An antibody Fv against a MoaD/ThiS family protein from Hellea

The target, a MoaD/ThiS family protein from Hellea, or possibly one domain of it: MITILFFGNLGDIFPTMEISLPPSVITIEDLTLWLSENMFISEKTLLKKGNRISINKNIITGNVSLKDGDEIAFMSPLSGG

The starting antibody Fv: VH: EVQLLESGPELVRLGASVKVSCKASGYTFTTHAIYWVKQSHGKSLEWIGYIIAYFDVASYNQKFKGKATLTVDKSSSTAFMHLNSLTSEDSAVYYCARREVSEEKMGLKDYWGQGTSVTVSS VL: DIVMTQAAPSVPVTPGESVSISCRSSKSLLFEDGNTYLYWFLQRPGQSPQLLIYRNSNRASGVPDRFSGSGSGTAFTLRISKVEAEDVGVYYCMQTFEDSYTFGGGTKLDVK

In silico complex, binder last:
Amino acid sequence: MITILFFGNLGDIFPTMEISLPPSVITIEDLTLWLSENMFISEKTLLKKGNRISINKNIITGNVSLKDGDEIAFMSPLSGG
Amino acid sequence: EVQLLESGPELVRLGASVKVSCKASGYTFTTHAIYWVKQSHGKSLEWIGYIIAYFDVASYNQKFKGKATLTVDKSSSTAFMHLNSLTSEDSAVYYCARREVSEEKMGLKDYWGQGTSVTVSS
Amino acid sequence: DIVMTQAAPSVPVTPGESVSISCRSSKSLLFEDGNTYLYWFLQRPGQSPQLLIYRNSNRASGVPDRFSGSGSGTAFTLRISKVEAEDVGVYYCMQTFEDSYTFGGGTKLDVK
């Protein structure tokens, strides 16, 4: 079971998601493809320049492995209001 | 196995409404969006929109805003498309479909309903 | 809306030969992430469409390797090598670069 959080502009559209980790999803790149193709939560939106990804509250770069219990956050920059 | 079973053919009058159903089986309904495609005269395909069952959130091609409304019933694993104010240009075959990332090869696969013929008569 | 153009409504081919089907977009489909948001579908006579190629060059699960996609920016090609009788049907390109997804008009493959 993994938890997927959306913050900033993404959080205005998508609530928190809890899903069983599909066997085909091993890395963060696998997860973004899965979200894009299975749920139309577009990789273009998730990976837009300036967006960040954290796993268990640690900002990540590159293609990091996922495990059961992970908390993944997709974060868009907040506008200054 | 994964199936999407659409409701039967519809013959409807100008100005009426129609509701097409798409009953899903063989997978966890909430983990995949259902999308809808229109095919006029067996020629071109047009994207209508999709609905994310997990969130009950729909998105529409601009052309179909105000014409189509997408909903789901999670308890029956069924997606619905409602078309209002029907005209002859709404006569078409309407498909529901879904995609998945294949578990074995990380490739994409899709599944389509058999299509629902809607004929609008005066 | 991005206009997808398949200039040839039909392409004849002899079984065992190769064929290419072209598609052009009115706007580049290459995004900042390096992905090209172009898809190919086949609709065999009397059947629903099925996905053949996703993101320009990736074969869908179960699609034979005689099907390949290529292209850049605004010009795309589906190539079918060693065409078989069951390859008959209409081939559609589709873009998902913008939220209003659009299809090409289709190209019918006439297997002689």

The site centers on a helical stretch containing Trp34, Glu37, Asn38 and Met39, followed by Phe40 in a loop. To one side lie Phe14, Pro15 and Met17, and to the other Glu43 and Lys44. Antibody residues are labeled HC for the heavy chain or LC for the light chain, numbered sequentially along each; unlabeled residues are the target's. Every structure and binding effect here is a model prediction, and experiments might show something different.

1. We begin with HC Leu108Lys, which is computed to be strongly unfavorable. The leucine, in CDR-H3, rests against Glu37. A lysine might seem a natural partner for that acid, but the mutant cannot be placed reliably on the target, so the cause remains uncertain.

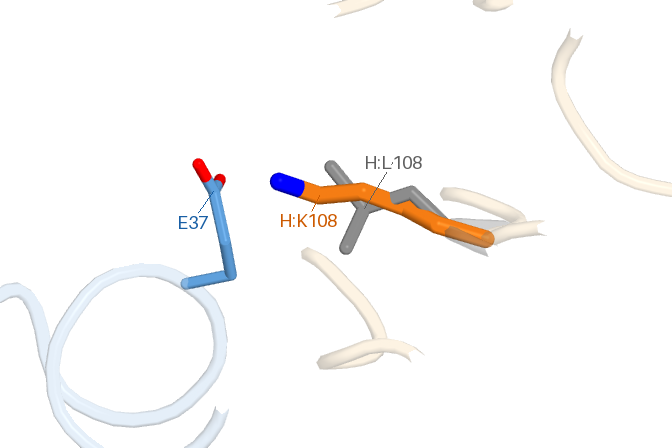
HC Leu108Lys, overlaid on the earlier pose near Glu37, with the old side chain gray, the new one orange and target residues blue. Dashes in these pictures mark polar contacts in a single prediction; the description keeps to bonds found in a majority of the models.

2. HC Tyr35Asp, in CDR-H1, is computed to be unfavorable. The tyrosine is one of several aromatic residues around Phe40. No dependable pose emerges for the mutant, but a short, charged side chain is presumably a poor neighbor for a phenyl ring.

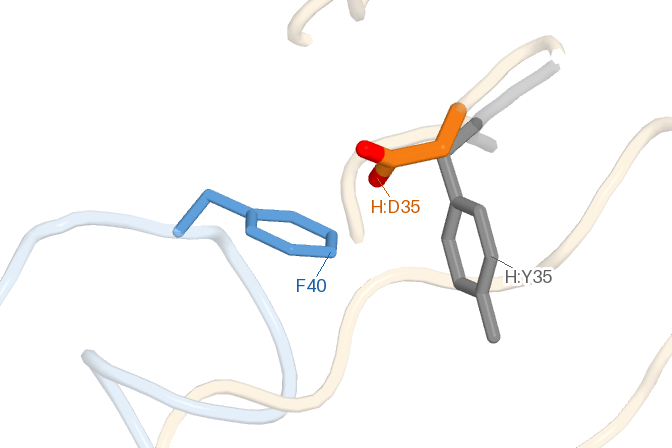
HC Tyr35Asp, overlaid on the earlier pose near Phe40.

3. For LC Phe97Glu, the computed effect is unfavorable. This CDR-L3 phenylalanine only grazes Lys44. Glutamate could in principle pair with the lysine, yet the mutant's placement is uncertain, and the slight original contact does not explain the loss.

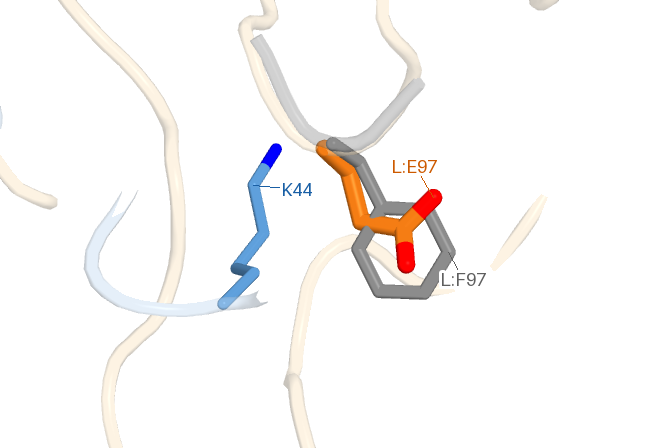
LC Phe97Glu, shown with Lys44.

4. LC Tyr101Phe comes out as roughly neutral. The CDR-L3 tyrosine lies against Phe40, whereas the phenylalanine just brushes Asn9 in a different pose. With the binding arrangement changed, we learn little about the hydroxyl itself, and we keep the starting design.

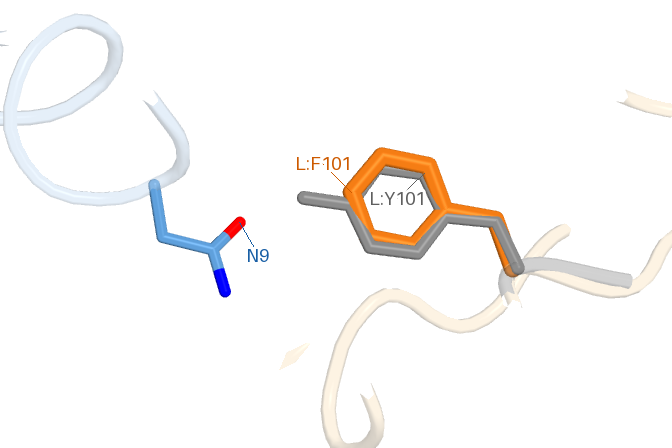
LC Tyr101Phe near Asn9, with the old binder overlaid on the new pose.

5. In CDR-H2, HC Ile52Trp is computed to be highly unfavorable. The isoleucine sits against Met39, and the mutant has no trustworthy pose. The large, rigid indole may simply not fit.

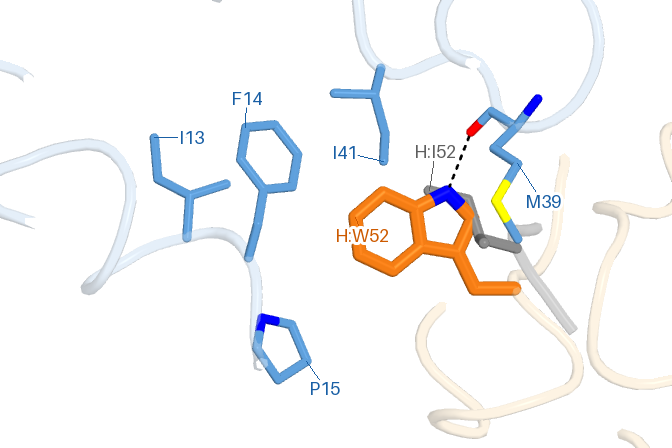
HC Ile52Trp, shown with Ile13, Phe14, Pro15, Met39 and Ile41.

6. At the same position, HC Ile52Met makes little computed difference. Methionine contacts Phe14 in place of Met39, and HC Met106 loses contact with Asp30. A flexible nonpolar chain seems to fit where tryptophan does not, but the isoleucine stays.

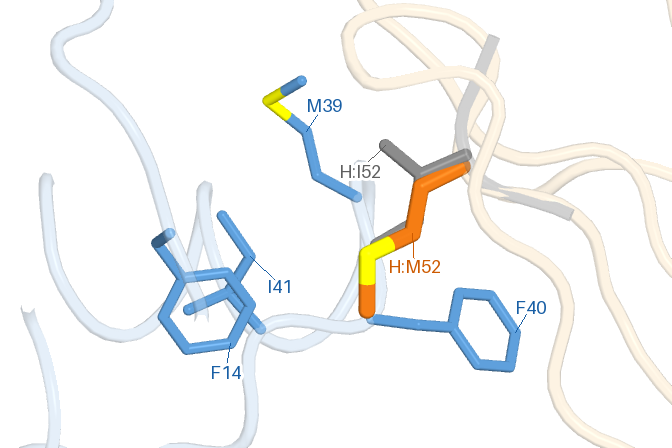
HC Ile52Met, shown with Phe14, Met39, Phe40 and Ile41.

7. HC Tyr50Arg, also in CDR-H2, is computed to be favorable. Arginine lies against Phe40 as the tyrosine does, and adds a hydrogen bond to its backbone. Nearby, HC Ile52 gains contact with Ile41, HC Arg99 reaches Phe40, and HC Tyr54 trades Met39 for Ile19. The new bond and the rearranged packing may both contribute. This mutant becomes the current lead.

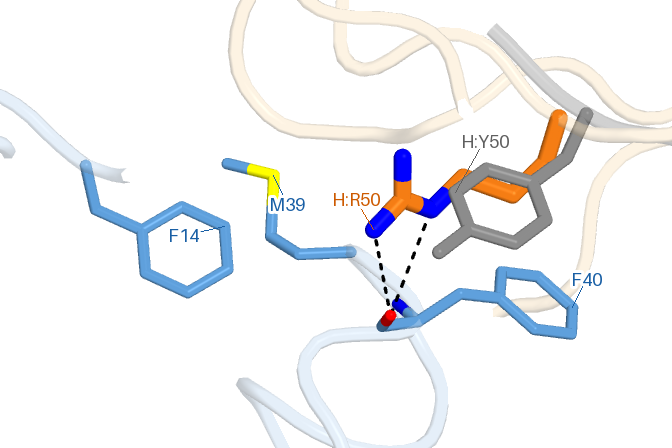
HC Tyr50Arg, shown with Phe14, Met39 and Phe40.

8. The predicted effect of HC Phe55Gly is about neutral. The CDR-H2 ring covers Phe14, Pro15 and Met17, while glycine hardly reaches Pro15. Compensation is plausible: HC Ile52 shifts from Met39 to Pro15, and HC Arg50 gains a hydrogen bond to the Met39 backbone. The current lead is unchanged.

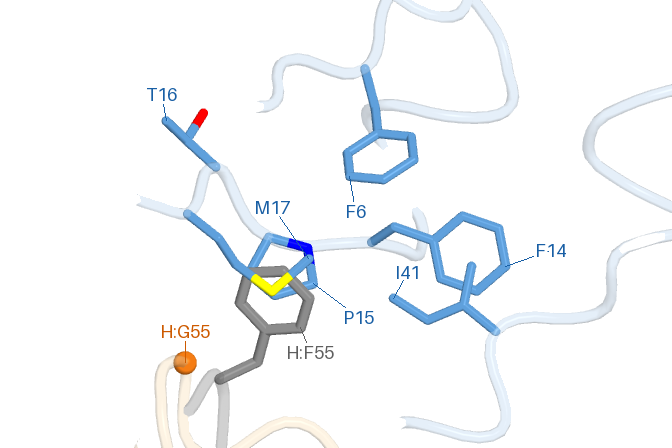
HC Phe55Gly, shown with Phe14, Pro15, Met17 and neighboring target residues.

9. Reversing a charge in CDR-L2 with LC Arg55Glu is computed to be unfavorable. The arginine hydrogen-bonds to Ser36 and forms salt bridges with Glu37 and Glu43. The mutant has no reliable pose, but we would expect both acids to repel a glutamate.

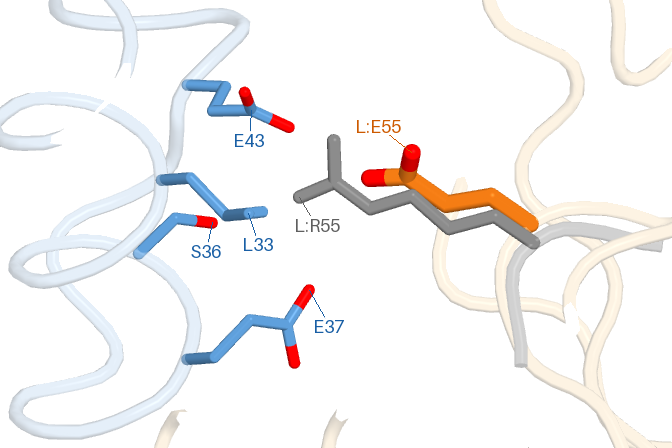
LC Arg55Glu, shown with Leu33, Ser36, Glu37 and Glu43.

10. LC Tyr39Leu is computed to be very unfavorable. This CDR-L1 tyrosine both leans on Glu37 and hydrogen-bonds to it. Leucine has neither the reach nor the hydroxyl, which may be why the mutant finds no convincing placement.

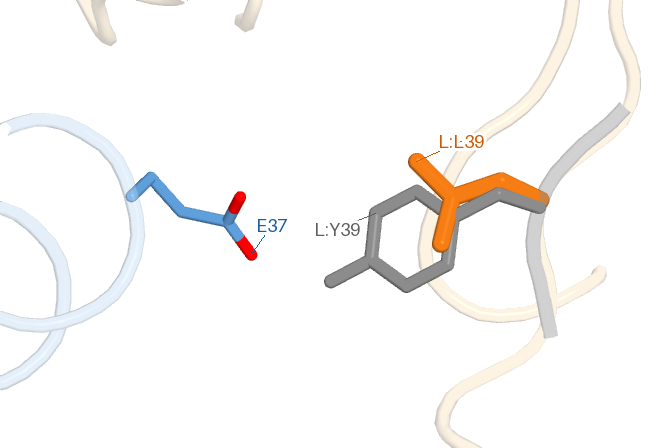
LC Tyr39Leu, overlaid on the earlier pose near Glu37.

11. Next, HC Thr31Leu is computed to be favorable. In the current lead, this CDR-H1 threonine only skims Trp34, Asn38 and Met39. The larger leucine settles against Trp34, probably burying more nonpolar surface, although HC His32 loses its packing with Asn38. We carry the mutation forward.

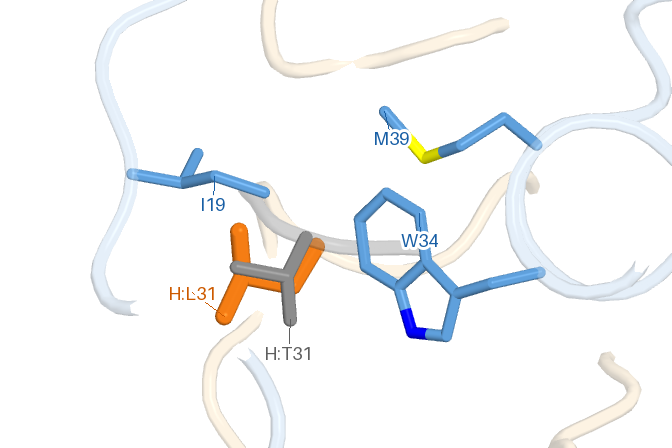
HC Thr31Leu, shown with Ile19, Trp34 and Met39.

12. LC Asp33Asn, in CDR-L1, has a favorable computed effect. The aspartate puts a negative charge close to Glu43; asparagine, similar in shape but neutral, hydrogen-bonds to it instead. Relief of repulsion is the likely reason, though contacts shift elsewhere too: HC Arg50 bonds to the Met39 backbone, and HC Leu31 leaves Trp34. This is now the current lead.

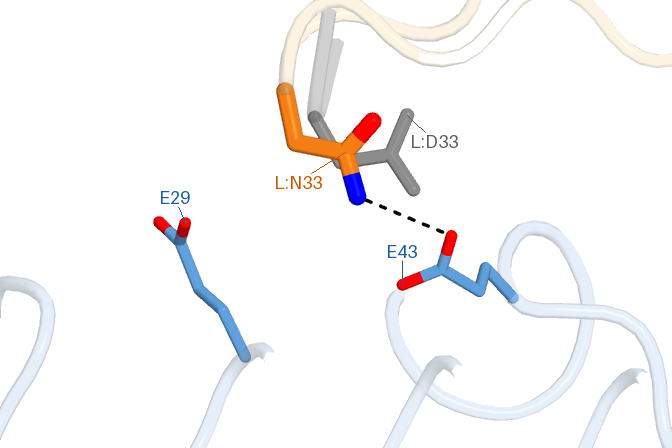
LC Asp33Asn near Glu29 and Glu43, with the old binder overlaid on the new pose.

13. Together, HC Arg50Phe and LC Tyr37Met are computed to be strongly unfavorable. Phenylalanine keeps the Phe40 contact but cannot hydrogen-bond to the backbone of Met39 or Phe40. In CDR-L1, the tyrosine contacts Leu33 and hydrogen-bonds to Glu43, whereas methionine only grazes Glu43. Both mutations remove polar contacts, and we cannot divide the blame.

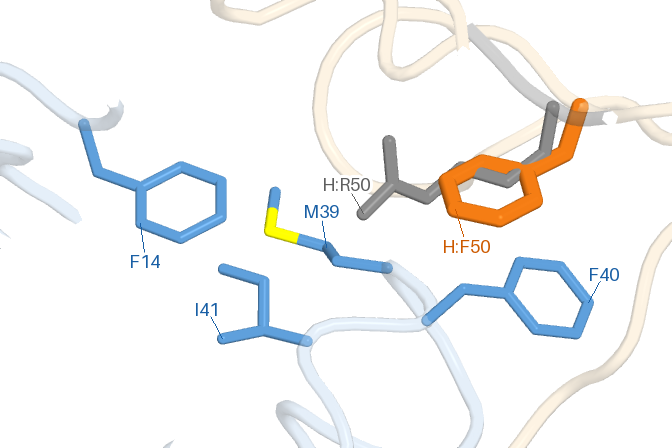
HC Arg50Phe, shown with Phe14, Met39, Phe40 and Ile41.

14. Pairing HC Arg50Ser with LC Asp99Gln is computed to be essentially neutral. Serine still touches Phe40 but makes neither backbone bond. In CDR-L3, glutamine gives up the aspartate's hydrogen bonds to Ser42 and Thr45 and just skims Phe40. LC Tyr101 now bonds to the Phe40 backbone, perhaps compensating. The arginine is thus replaceable in this combination, but the current lead stands.

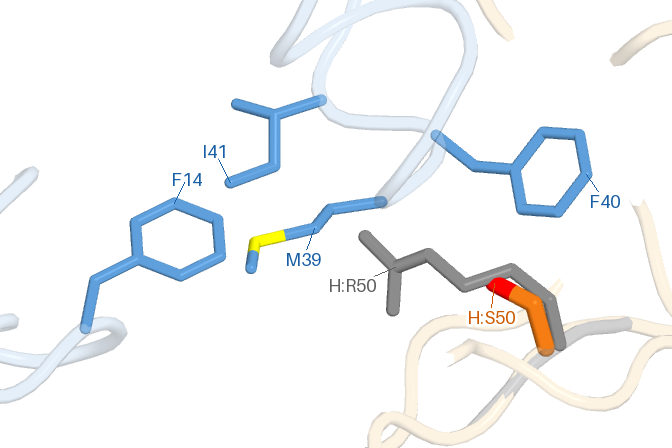
HC Arg50Ser, shown with Phe14, Met39, Phe40 and Ile41.

15. LC Arg55Phe is computed to be markedly unfavorable. In the current lead, the arginine touches Leu33 and forms a salt bridge with Glu37. Phenylalanine preserves only the Leu33 contact. Taken with the glutamate mutant, this suggests that the positive charge matters here.

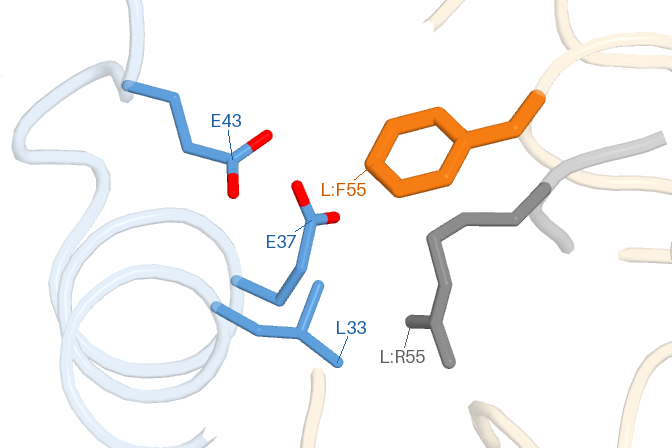
LC Arg55Phe, shown with Leu33, Glu37 and Glu43.

16. For HC Arg50Ser with HC Arg99Leu, the computed result is highly unfavorable. Serine again touches Phe40 without the backbone bonds. HC Arg99, in CDR-H3, lies against Phe40 and forms a salt bridge with Glu37; leucine makes only glancing contact with Glu37 and Asn38. Since the serine is tolerated in mutant 14, suspicion falls on the lost salt bridge, although neither mutation is tested alone.

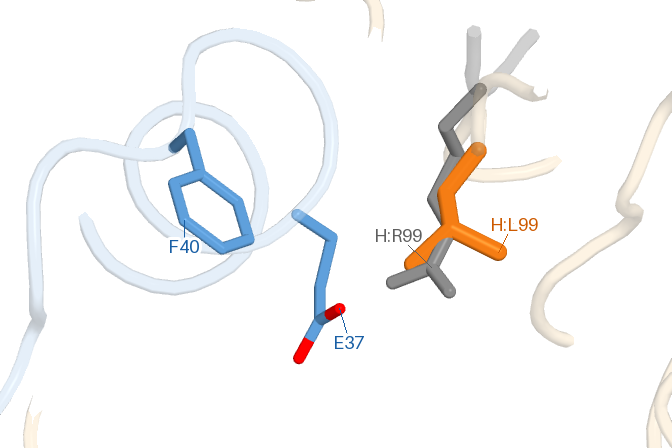
HC Arg99Leu, shown with Glu37 and Phe40.

17. HC Val57Ile combined with LC Glu32Tyr is computed to be favorable. In CDR-H2, valine brushes Ile13, and isoleucine lightly touches Pro15 as well. In CDR-L1, the glutamate has no consistent contact, whereas tyrosine hydrogen-bonds to the Leu47 backbone and lies against Lys49. Elsewhere, HC Leu31 gains contact with Ile19. The tyrosine makes the more visible change, but the credit belongs to the pair, and both are kept.

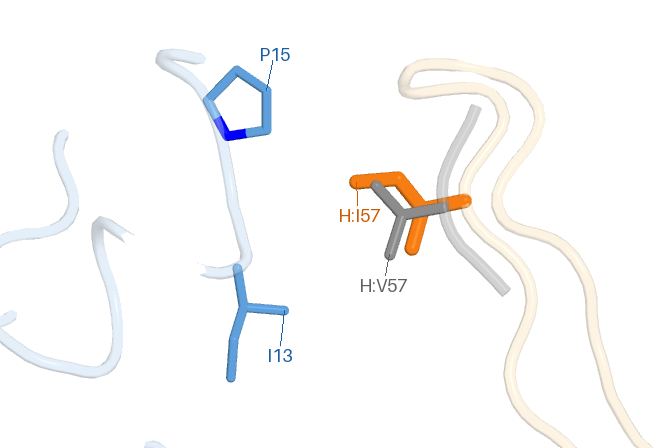
HC Val57Ile, shown with Ile13 and Pro15.

That last mutant is the best design overall. It carries HC Thr31Leu, HC Tyr50Arg, HC Val57Ile, LC Glu32Tyr and LC Asp33Asn, has a confidently modelled interface, and is computed to be far more favorable than the start.

Its sequence: VH: EVQLLESGPELVRLGASVKVSCKASGYTFTLHAIYWVKQSHGKSLEWIGRIIAYFDIASYNQKFKGKATLTVDKSSSTAFMHLNSLTSEDSAVYYCARREVSEEKMGLKDYWGQGTSVTVSS VL: DIVMTQAAPSVPVTPGESVSISCRSSKSLLFYNGNTYLYWFLQRPGQSPQLLIYRNSNRASGVPDRFSGSGSGTAFTLRISKVEAEDVGVYYCMQTFEDSYTFGGGTKLDVK

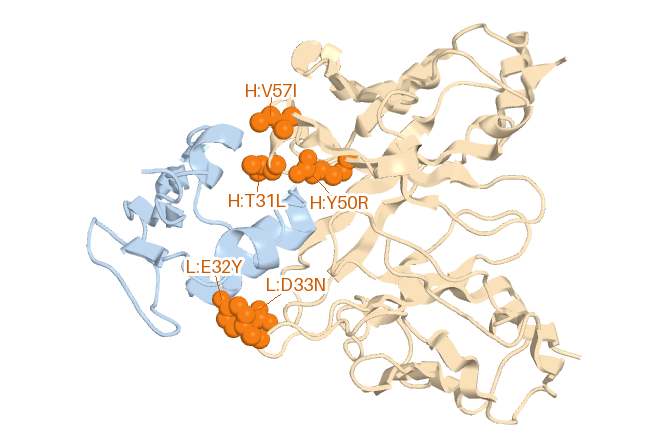
The final complex, with the target pale blue, the binder pale orange and the side chains that differ from the start as orange spheres.

So what does this target want? Around Glu37 and Glu43, the predictions favor positive charges and hydrogen-bond donors: arginine at LC 55 and probably HC 99, tyrosine at LC 39, and asparagine rather than aspartate at LC 33. Even so, HC 108 does much better as leucine than as lysine.

Around Phe40, they favor keeping HC Tyr35 and placing arginine rather than tyrosine at HC 50, though serine is tolerated in one combination. Near Met39, HC 52 suits a medium-sized nonpolar side chain. At the edges, they favor leucine at HC 31, and isoleucine at HC 57 together with tyrosine at LC 32, while the ring of HC Phe55 appears dispensable.

The predictions argue against tryptophan at HC 52, acids at HC 35, LC 55 or LC 97, and trading Glu37's polar partners for purely hydrophobic side chains.